Side-chain swaps in a nanobody designed against HPr

The starting design is a nanobody of 119 residues, modelled against the phosphocarrier protein HPr from Lachnospiraceae. It sits across a hydrophobic helical patch and the neighbouring loops and strands, using its three complementarity-determining regions (CDRs) and part of its framework. All structures and binding effects described here are computed predictions rather than measurements.

Target sequence: MVEGVARISNPTGLHARSASQFTHFTNKFKCKIHLVQDDVISNAKSILNVLVLGLEQGMDVTVRVDGPNEKNVLKEVINYIETLED

Starting design: QVQLVESGGGLVQAGGSLRLSCAASGSISSANFAGWYRQAPGKQRELVAAIDSGGNPFYADSVKGRFTISRDNAKNTVYLQMNSLKPGDTAVYYCNLRRRYGLRSRSYWGQGTQVTVSS

In silico complex, binder last:
Amino acid sequence: MVEGVARISNPTGLHARSASQFTHFTNKFKCKIHLVQDDVISNAKSILNVLVLGLEQGMDVTVRVDGPNEKNVLKEVINYIETLED
Amino acid sequence: QVQLVESGGGLVQAGGSLRLSCAASGSISSANFAGWYRQAPGKQRELVAAIDSGGNPFYADSVKGRFTISRDNAKNTVYLQMNSLKPGDTAVYYCNLRRRYGLRSRSYWGQGTQVTVSS
């Protein structure tokens, strides 16, 4: 299991459309992927779990990855979040 | 800072109904989300239902059509109406509020209420 921090940079954050696109992206990997903020651990492959985090521009979120190739998967997920565009 | 107290849990036969309430010690109107999670023995806590500040409800697939979340901002209370209960719904149910504070969000949790569905 590995962790890293990603910063939300796009103006609208992880909302309905971007959250849906994000979960489509995360579902490509065999790893378990979670987003952690405060004491809430959310399944990053579930659009509902991503939406309830309320991730907005300027916020940090911890990405937790557990499984095959987890170090590279972590890097890819962090990069995806930090390069989101509206 | 905010205290949450769940009520309405209990033992019910399959097919029955329960209504959970979550009373907050402070205003819930500023919460980005209010919701219900559940945790069965040996399983991870899972999101069941959430409702945003605009009153839009969201449900896990396993409870869609059977559960209804609502909020009463004047009473600082969140409700979960659970119909057509199944033994697989047996769990401790936790109320959750999420509030944004600048560039951070915080969650507040209740201590949970047991729901047991007998076959």
């Amino acid at each position: 299991m590995v962790e890293g921090v990603a910063r939300i940079s796009n103006p609208t954050g992880l909302h309905a459309r971007s959250a849906s696109q994000f979960t489509h992206f995360t579902n490509k990997f065999k790893c378990k992927i979670h987003l952690v903020q405060d004491d809430v651990i959310s399944n990053a492959k579930s659009i509902l779990n991503v939406l309830v985090l309320g991730l907005e521009q300027g916020m940090d979120v911890t990405v937790r990855v557990d499984g095959p190739n987890e170090k590279n998967v972590l890097k890819e997920v962090i990069n995806y979040i930090e390069t989101l565009e509206d | 800072q905010v205290q949450l107290v769940e009520s309405g849990g209990g033992l019910v036969q399959a097919g029955g109904s329960l209504r959970l309430s979550c009373a907050a010690s402070g205003s819930i109107s500023s919460a980005n989300f209010a919701g219900w999670y559940r945790q069965a023995p040996g399983k991870q806590r899972e999101l069941v239902a959430a409702i945003d500040s605009g009153g839009n409800p969201f449900y896990a697939d396993s409870v869609k059509g059977r559960f209804t979340i609502s909020r009463d901002n004047a009473k600082n209370t969140v409700y979960l109406q659970m119909n057509s209960l199944k033994p697989g719904d047996t769990a401790v149910y936790y109320c959750n509020l999420r509030r944004r504070y600048g560039l951070r969000s915080r969650s507040y949790w209740g201590q949970g209420t047991q729901v047991t569905v007998s076959s």

Residues are numbered sequentially along each chain, not by an antibody scheme. The binder's Phe33 in CDR1, Leu47 in the framework and Phe58 in CDR2 together cover Leu48, Leu51 and Val52 of the target. From CDR3, Arg98 reaches the target backbone at Val52 and Leu53, while Arg100 forms a salt bridge with target Glu56. The binder's Ser107 and Trp109 hydrogen-bond to the target's Asp38 and Asp39, respectively. Each mutant is made from, and compared with, the best design so far, called the current lead.

The predicted effect of R98W on binding is unfavorable. In the starting design, Arg98 lies against target Val40 and Leu53 and hydrogen-bonds to target Gln37 and the backbone of Val52 and Leu53. With tryptophan, the binder cannot be placed reliably. A rigid indole probably cannot reproduce the reach and hydrogen bonding of arginine, and the starting design stays.

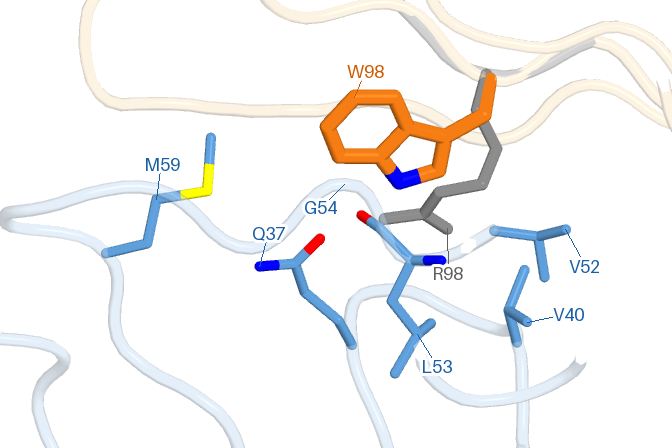
R98W is overlaid on the earlier pose near target Gln37, Val40, Val52 and Leu53, with the old side chain gray, the new one orange and target residues blue. Only one of the repeated predictions is pictured each time, with dashes for its possible hydrogen bonds; the description keeps to bonds found in a majority of the models.

What the mutant with F58Y and R98V does to predicted binding is reduce it. Tyrosine adds a hydroxyl to the ring that rests on target Leu48, while valine is short and has no side-chain donor for the target backbone. No dependable pose emerges. Losing Arg98 is a plausible cause, although the swaps are not separated, and neither is kept.

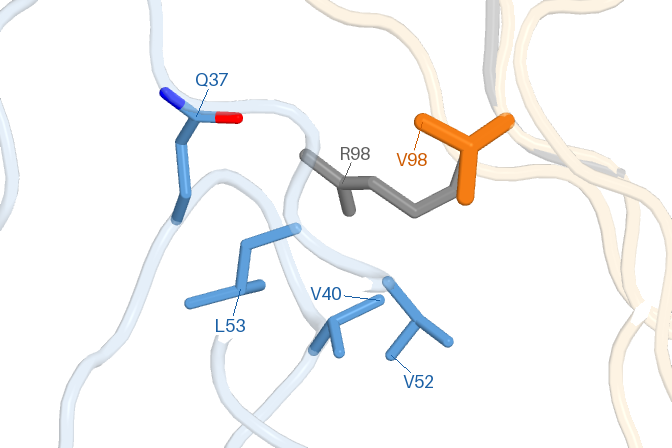
R98V is superimposed on the earlier pose beside target Gln37, Val40, Val52 and Leu53.

In terms of modelled binding, N32L makes the binder superior to the current lead. Asn32 in CDR1 only grazes target Glu56, whereas leucine settles against both Gly54 and Glu56. A nonpolar side chain may suit the exposed backbone at glycine and the aliphatic stem of glutamate. Elsewhere, binder Phe33 gains target Gly54, binder Phe58 gains target Leu51, and binder Leu103 exchanges contact with target Gly58 for a main-chain hydrogen bond to Asp60. Although the binder's Arg98 and Arg100 give up some contact, N32L is carried forward.

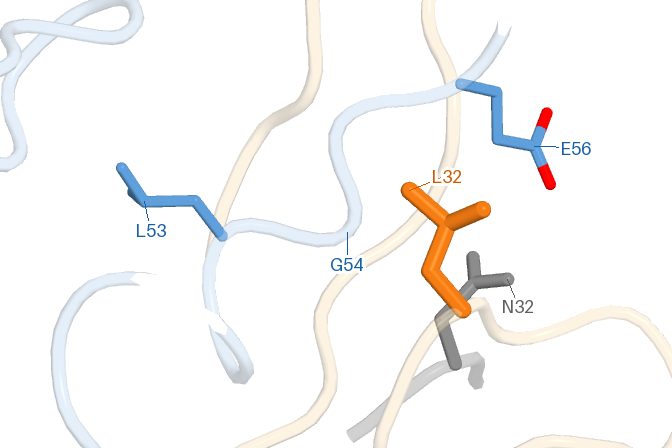
N32L is shown with target Leu53, Gly54 and Glu56.

It seems from the prediction that F33L and R98F, placed together in the current lead, are strongly unfavorable to binding. Phe33 had covered target Leu51, Val52 and Gly54, and Arg98 had bonded to the adjacent backbone. The mutant has no trustworthy pose, so its contacts are unknown. Leucine offers less surface and the phenyl ring no hydrogen-bond donor, so either swap could contribute. Both are dropped.

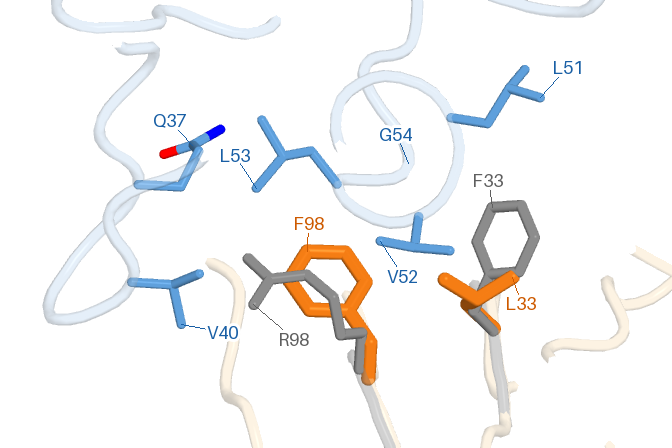
R98F and F33L are overlaid on the earlier pose near target Val40, Leu51, Val52 and Leu53.

The CDR3 swaps L103I and S105M are expected to weaken the complex. Ile103 loses the main-chain bond to target Asp60 and only brushes Met59. Met105 lies against that same target methionine but lacks the hydrogen bond that serine made to the backbone of target Leu53. Some contacts return elsewhere in CDR3, yet binder Leu32 loses its packing. The added hydrophobic contact apparently does not repay these losses, and the lead is unchanged.

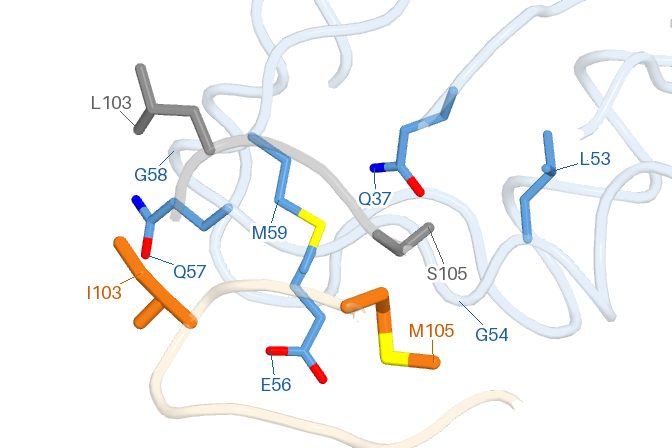
S105M and L103I are shown with target Leu53, Gly58 and Met59.

For F58L, predicted binding to the target is higher. This CDR2 position touches target Leu48 and Leu51 both before and after the swap, so the contacts alone do not explain the gain. A branched aliphatic side chain may simply fit between these leucines better than a flat ring. F58L joins N32L in the current lead.

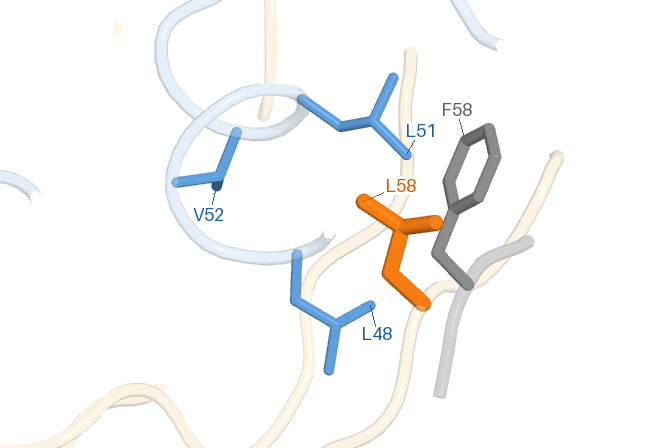
F58L is shown beside target Leu48, Leu51 and Val52.

The computed effect of R98Y with R100K is strongly unfavorable. In the lead, Arg98 engages target Gln37, Val40 and Leu53, while Arg100 pairs with target Glu56, bonds to the backbone of Gln57 and rests on Met59. The mutant cannot be positioned with confidence and is set aside. Lysine keeps the charge and tyrosine can donate a hydrogen bond, but presumably one or both fall short of a guanidinium group, which can serve several acceptors at once.

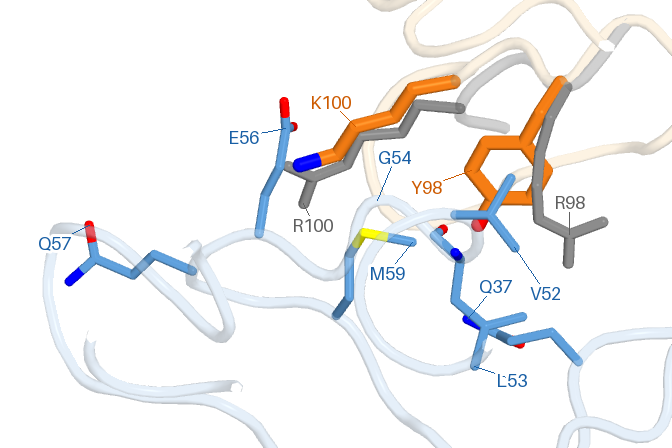
R98Y and R100K are laid over the earlier pose with target Gln37, Leu53, Glu56, Gln57 and Met59.

The mutant carrying L103A and S107N greatly improves predicted binding over the current lead. Ala103 retains the bond to target Asp60, which runs between backbones and needs no large side chain. Where Ser107 had only skimmed target Asp38 and Val40, Asn107 makes a backbone hydrogen bond to Asp38 and also bonds to Asp39, as suits an amide beside an acidic loop. Binder Leu58 gains target Val52 and binder Ser105 bonds to target Gln37, while binder Arg98 leaves target Val40. The credit cannot be divided, and both swaps are carried forward.

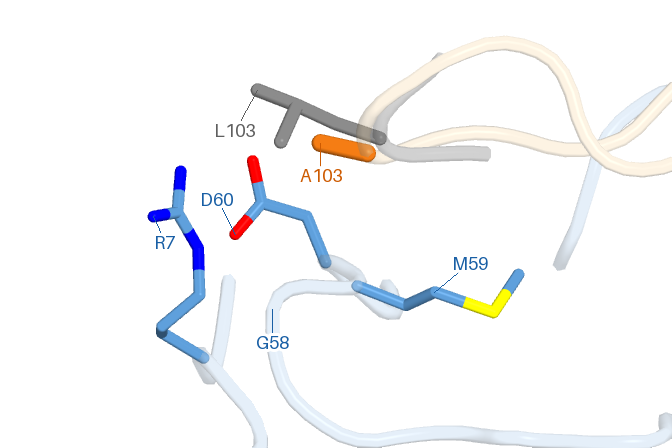
L103A is shown with target Arg7, Gly58, Met59 and Asp60.

In modelled binding, A34M leaves the binder about on par with the current lead. Neither alanine nor methionine at this CDR1 position makes a persistent contact with HPr, which probably explains why the extra bulk matters so little. The lead keeps Ala34.

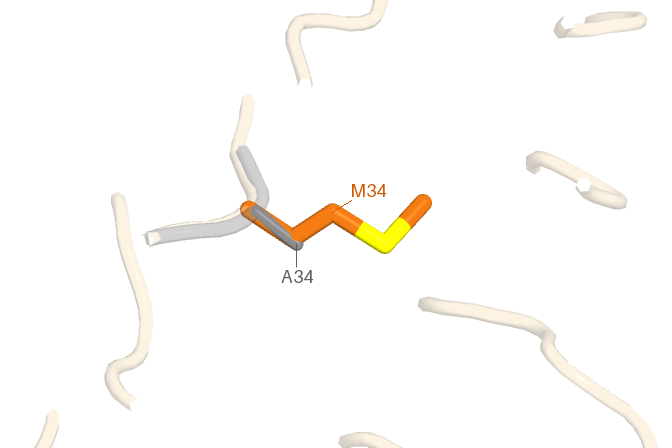
A34M is shown with no target residue close enough to be drawn.

Placed in the current lead, L32R and N107Y seem highly unfavorable to computed binding. Arg32 forms a salt bridge with target Glu56 and hydrogen-bonds to His15 and the backbone of Gly54. Tyr107 spreads over target Gln37, Asp38 and Val40 but loses the bond to Asp39. Binder Phe33 also loses target Leu51, and binder Ser105 loses target Gln37. The new contacts look attractive and do not readily explain the result, though burying polar groups may cost more than their bonds return. Neither swap is kept.

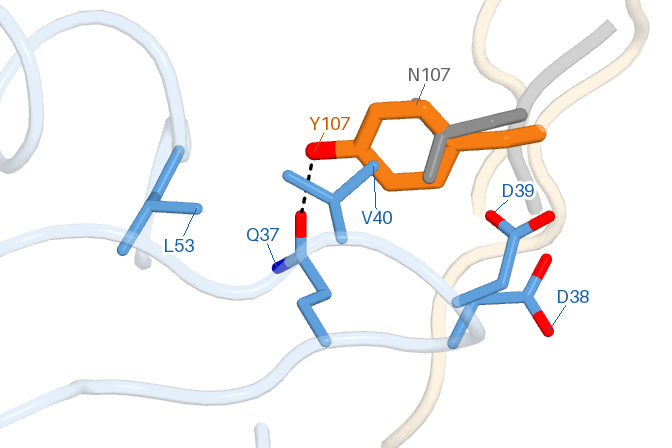
N107Y is shown among target Gln37, Asp38, Asp39 and Val40.

The reversion L58F is expected to weaken the complex with the target. Leucine touches target Leu48, Leu51 and Val52, whereas the restored ring holds only Leu51. This agrees with the earlier swap in the opposite direction and suggests that shape matters more than size on this helix. Leu58 stays.

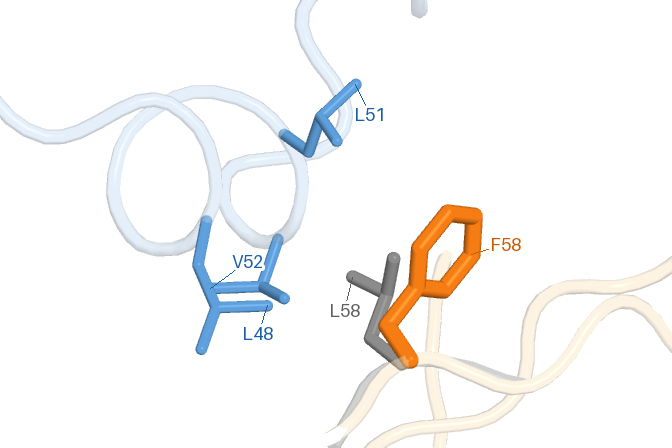
L58F is shown against target Leu48, Leu51 and Val52.

For Y59H with A103L, predicted binding is much lower. Position 59 in CDR2 hardly reaches target Leu48 with either side chain. Leu103 rests on target Gly58 instead of bonding to Asp60, and binder Leu58 loses target Val52. The larger residue may shift the CDR3 backbone, although leucine allowed the Asp60 bond in earlier leads and an effect of His59 cannot be excluded. The mutant is discarded.

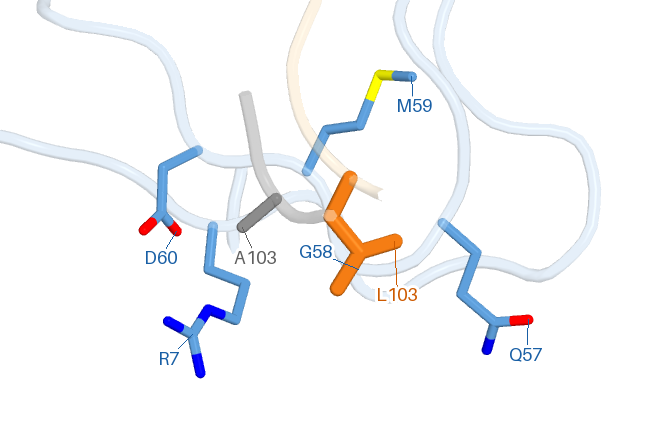
A103L is shown near target Gly58, Met59 and Asp60.

The modelled effect of R100I with A103L is strongly unfavorable to binding. Ile100 still touches target Met59 but cannot form the salt bridge to Glu56 or the side-chain hydrogen bond to the backbone of Gln57. Leu103 again trades target Asp60 for Gly58, and the binder's Leu32, Phe33 and Leu58 each lose contact. Both swaps remove polar links to the same stretch of HPr, so both may contribute, and the lead stands.

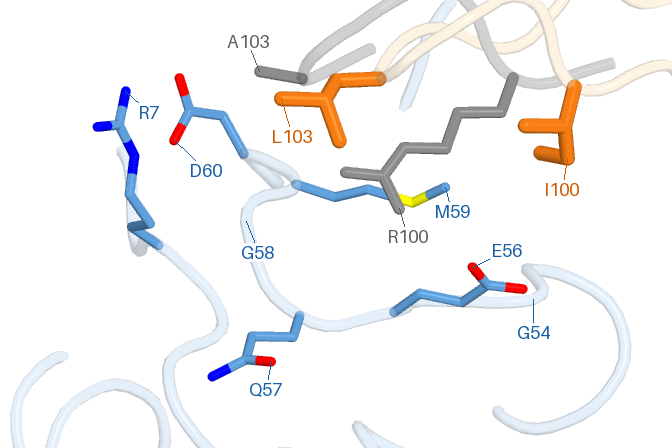
R100I and A103L are shown with target Glu56, Gln57, Gly58, Met59 and Asp60.

What L58M does to predicted binding, relative to the current lead, is reduce it. Methionine meets the same target residues as leucine, namely Leu48, Leu51 and Val52, so the contacts offer no explanation. Its unbranched, flexible chain may fit less snugly or cost more to immobilize. Leucine is retained.

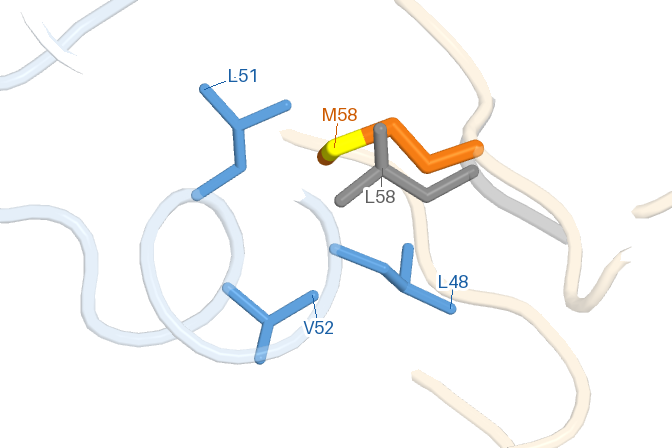
L58M is shown next to target Leu48, Leu51 and Val52.

In terms of computed binding, R98L and A103F make the binder far inferior to the current lead. Leucine cannot supply the hydrogen bond from Arg98 to the backbone of target Val52, and phenylalanine adds bulk where the binder's main chain meets target Asp60. As with the other mutants lacking Arg98, no reliable pose is found, which points to that loss without clearing Phe103. Both swaps are rejected.

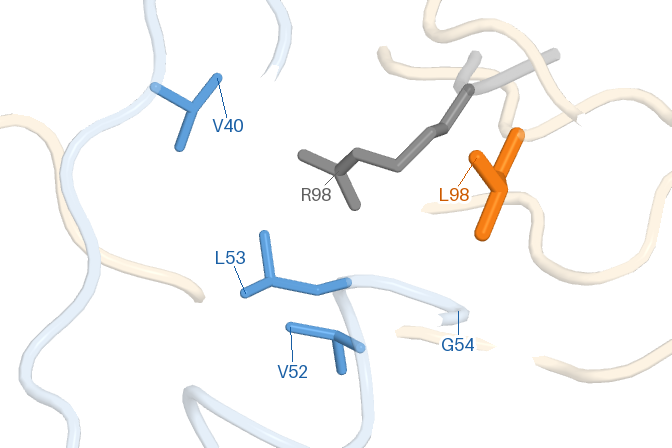
R98L is shown with target Val40, Val52, Leu53 and Gly54.

It seems that R100N, placed alone in the current lead, is very unfavorable to predicted binding. Asparagine keeps contact with target Met59 but loses the links to Glu56 and Gln57, probably because it is short and neutral. The binder's Leu32 and Phe33 also lose target Glu56 and Gly54, respectively. This single swap isolates the value of Arg100, which is kept, and suggests that it helps seat CDR1 as well.

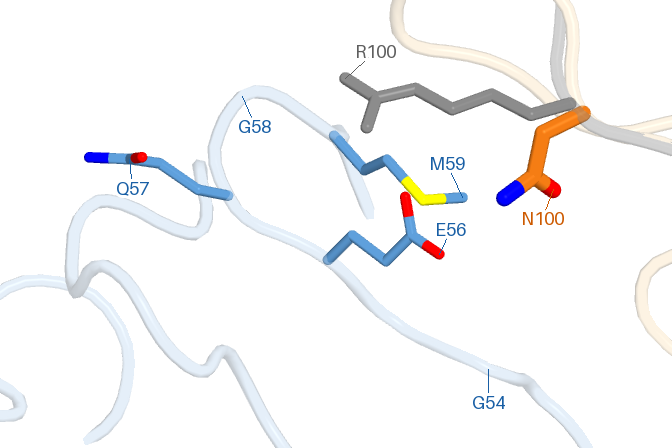
R100N is shown beside target Glu56, Gln57 and Met59.

Together, F33L and A50F are expected to weaken the complex. In CDR2, Ala50 scarcely reaches target Val52, whereas Phe50 covers Leu48, Leu51 and Val52. However, binder Leu58 loses those same partners, and binder Leu33 retains only target Val52. The new ring appears to displace existing packing rather than add to it, although its effect is not separated from that of F33L. The lead is unchanged.

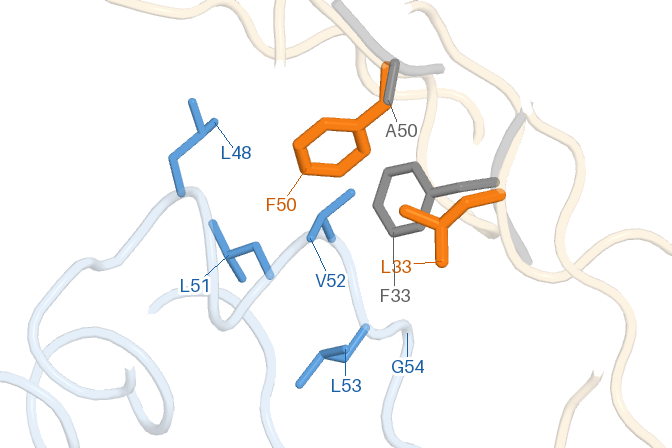
F33L and A50F are shown with target Leu48, Leu51, Val52 and Gly54.

For R99I with R106K, predicted binding to the target is higher. Both positions lie in CDR3, but residue 99 has no lasting contact with HPr in either form, and residue 106 only grazes target Asp38 before and after. The contacts do not account for the gain, which might arise indirectly through the conformation of the loop. Both swaps are kept.

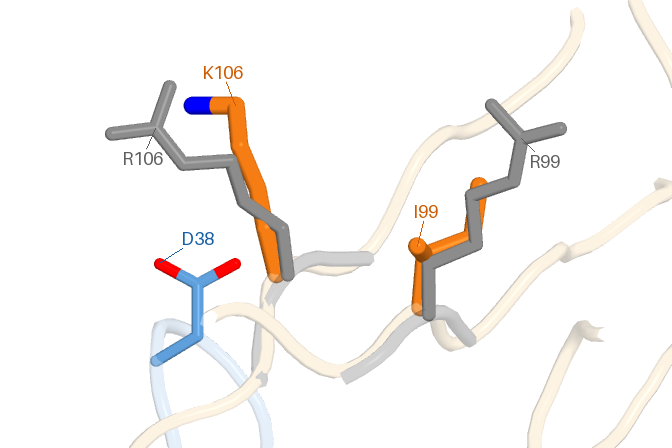
R106K and R99I are shown with target Asp38.

This mutant is the best design overall. It carries N32L, F58L, R99I, L103A, R106K and S107N, its interface is modelled with confidence, and it is predicted to bind far better than the starting design.

Final design: QVQLVESGGGLVQAGGSLRLSCAASGSISSALFAGWYRQAPGKQRELVAAIDSGGNPLYADSVKGRFTISRDNAKNTVYLQMNSLKPGDTAVYYCNLRIRYGARSKNYWGQGTQVTVSS

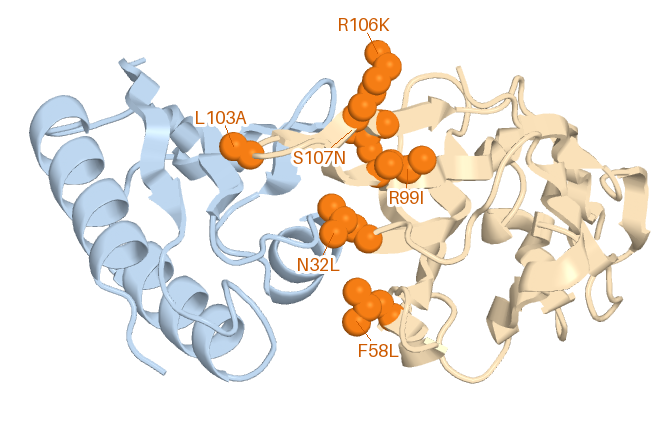
The whole final complex is shown with the target pale blue, the binder pale orange and the side chains that differ from the start as orange spheres.

The predictions favor a binder that combines well-fitted hydrophobic packing with polar anchors beside it. The target's Leu48, Leu51 and Val52 are best covered by binder Phe33, Leu47 and Leu58, with leucine preferred to phenylalanine or methionine at 58. Another leucine at binder position 32 extends the packing to target Gly54 and Glu56. In CDR3, arginine is favored at 98, where it bonds to the backbone at the end of the target helix, and at 100, where it engages target Glu56 and Gln57. A small residue at 103 and asparagine at 107 are favored as a pair, preserving the main-chain bond to target Asp60 and, with binder Trp109, holding the target's acidic loop at Asp38 and Asp39.

The predictions argue against replacing either anchoring arginine. They also disfavor bulky residues at binder positions 50, 103, 105 and 107, arginine at 32 and leucine at 33, although that evidence comes from paired swaps. On this surface, added contacts are not expected to help when they come at the cost of the existing packing and hydrogen bonds.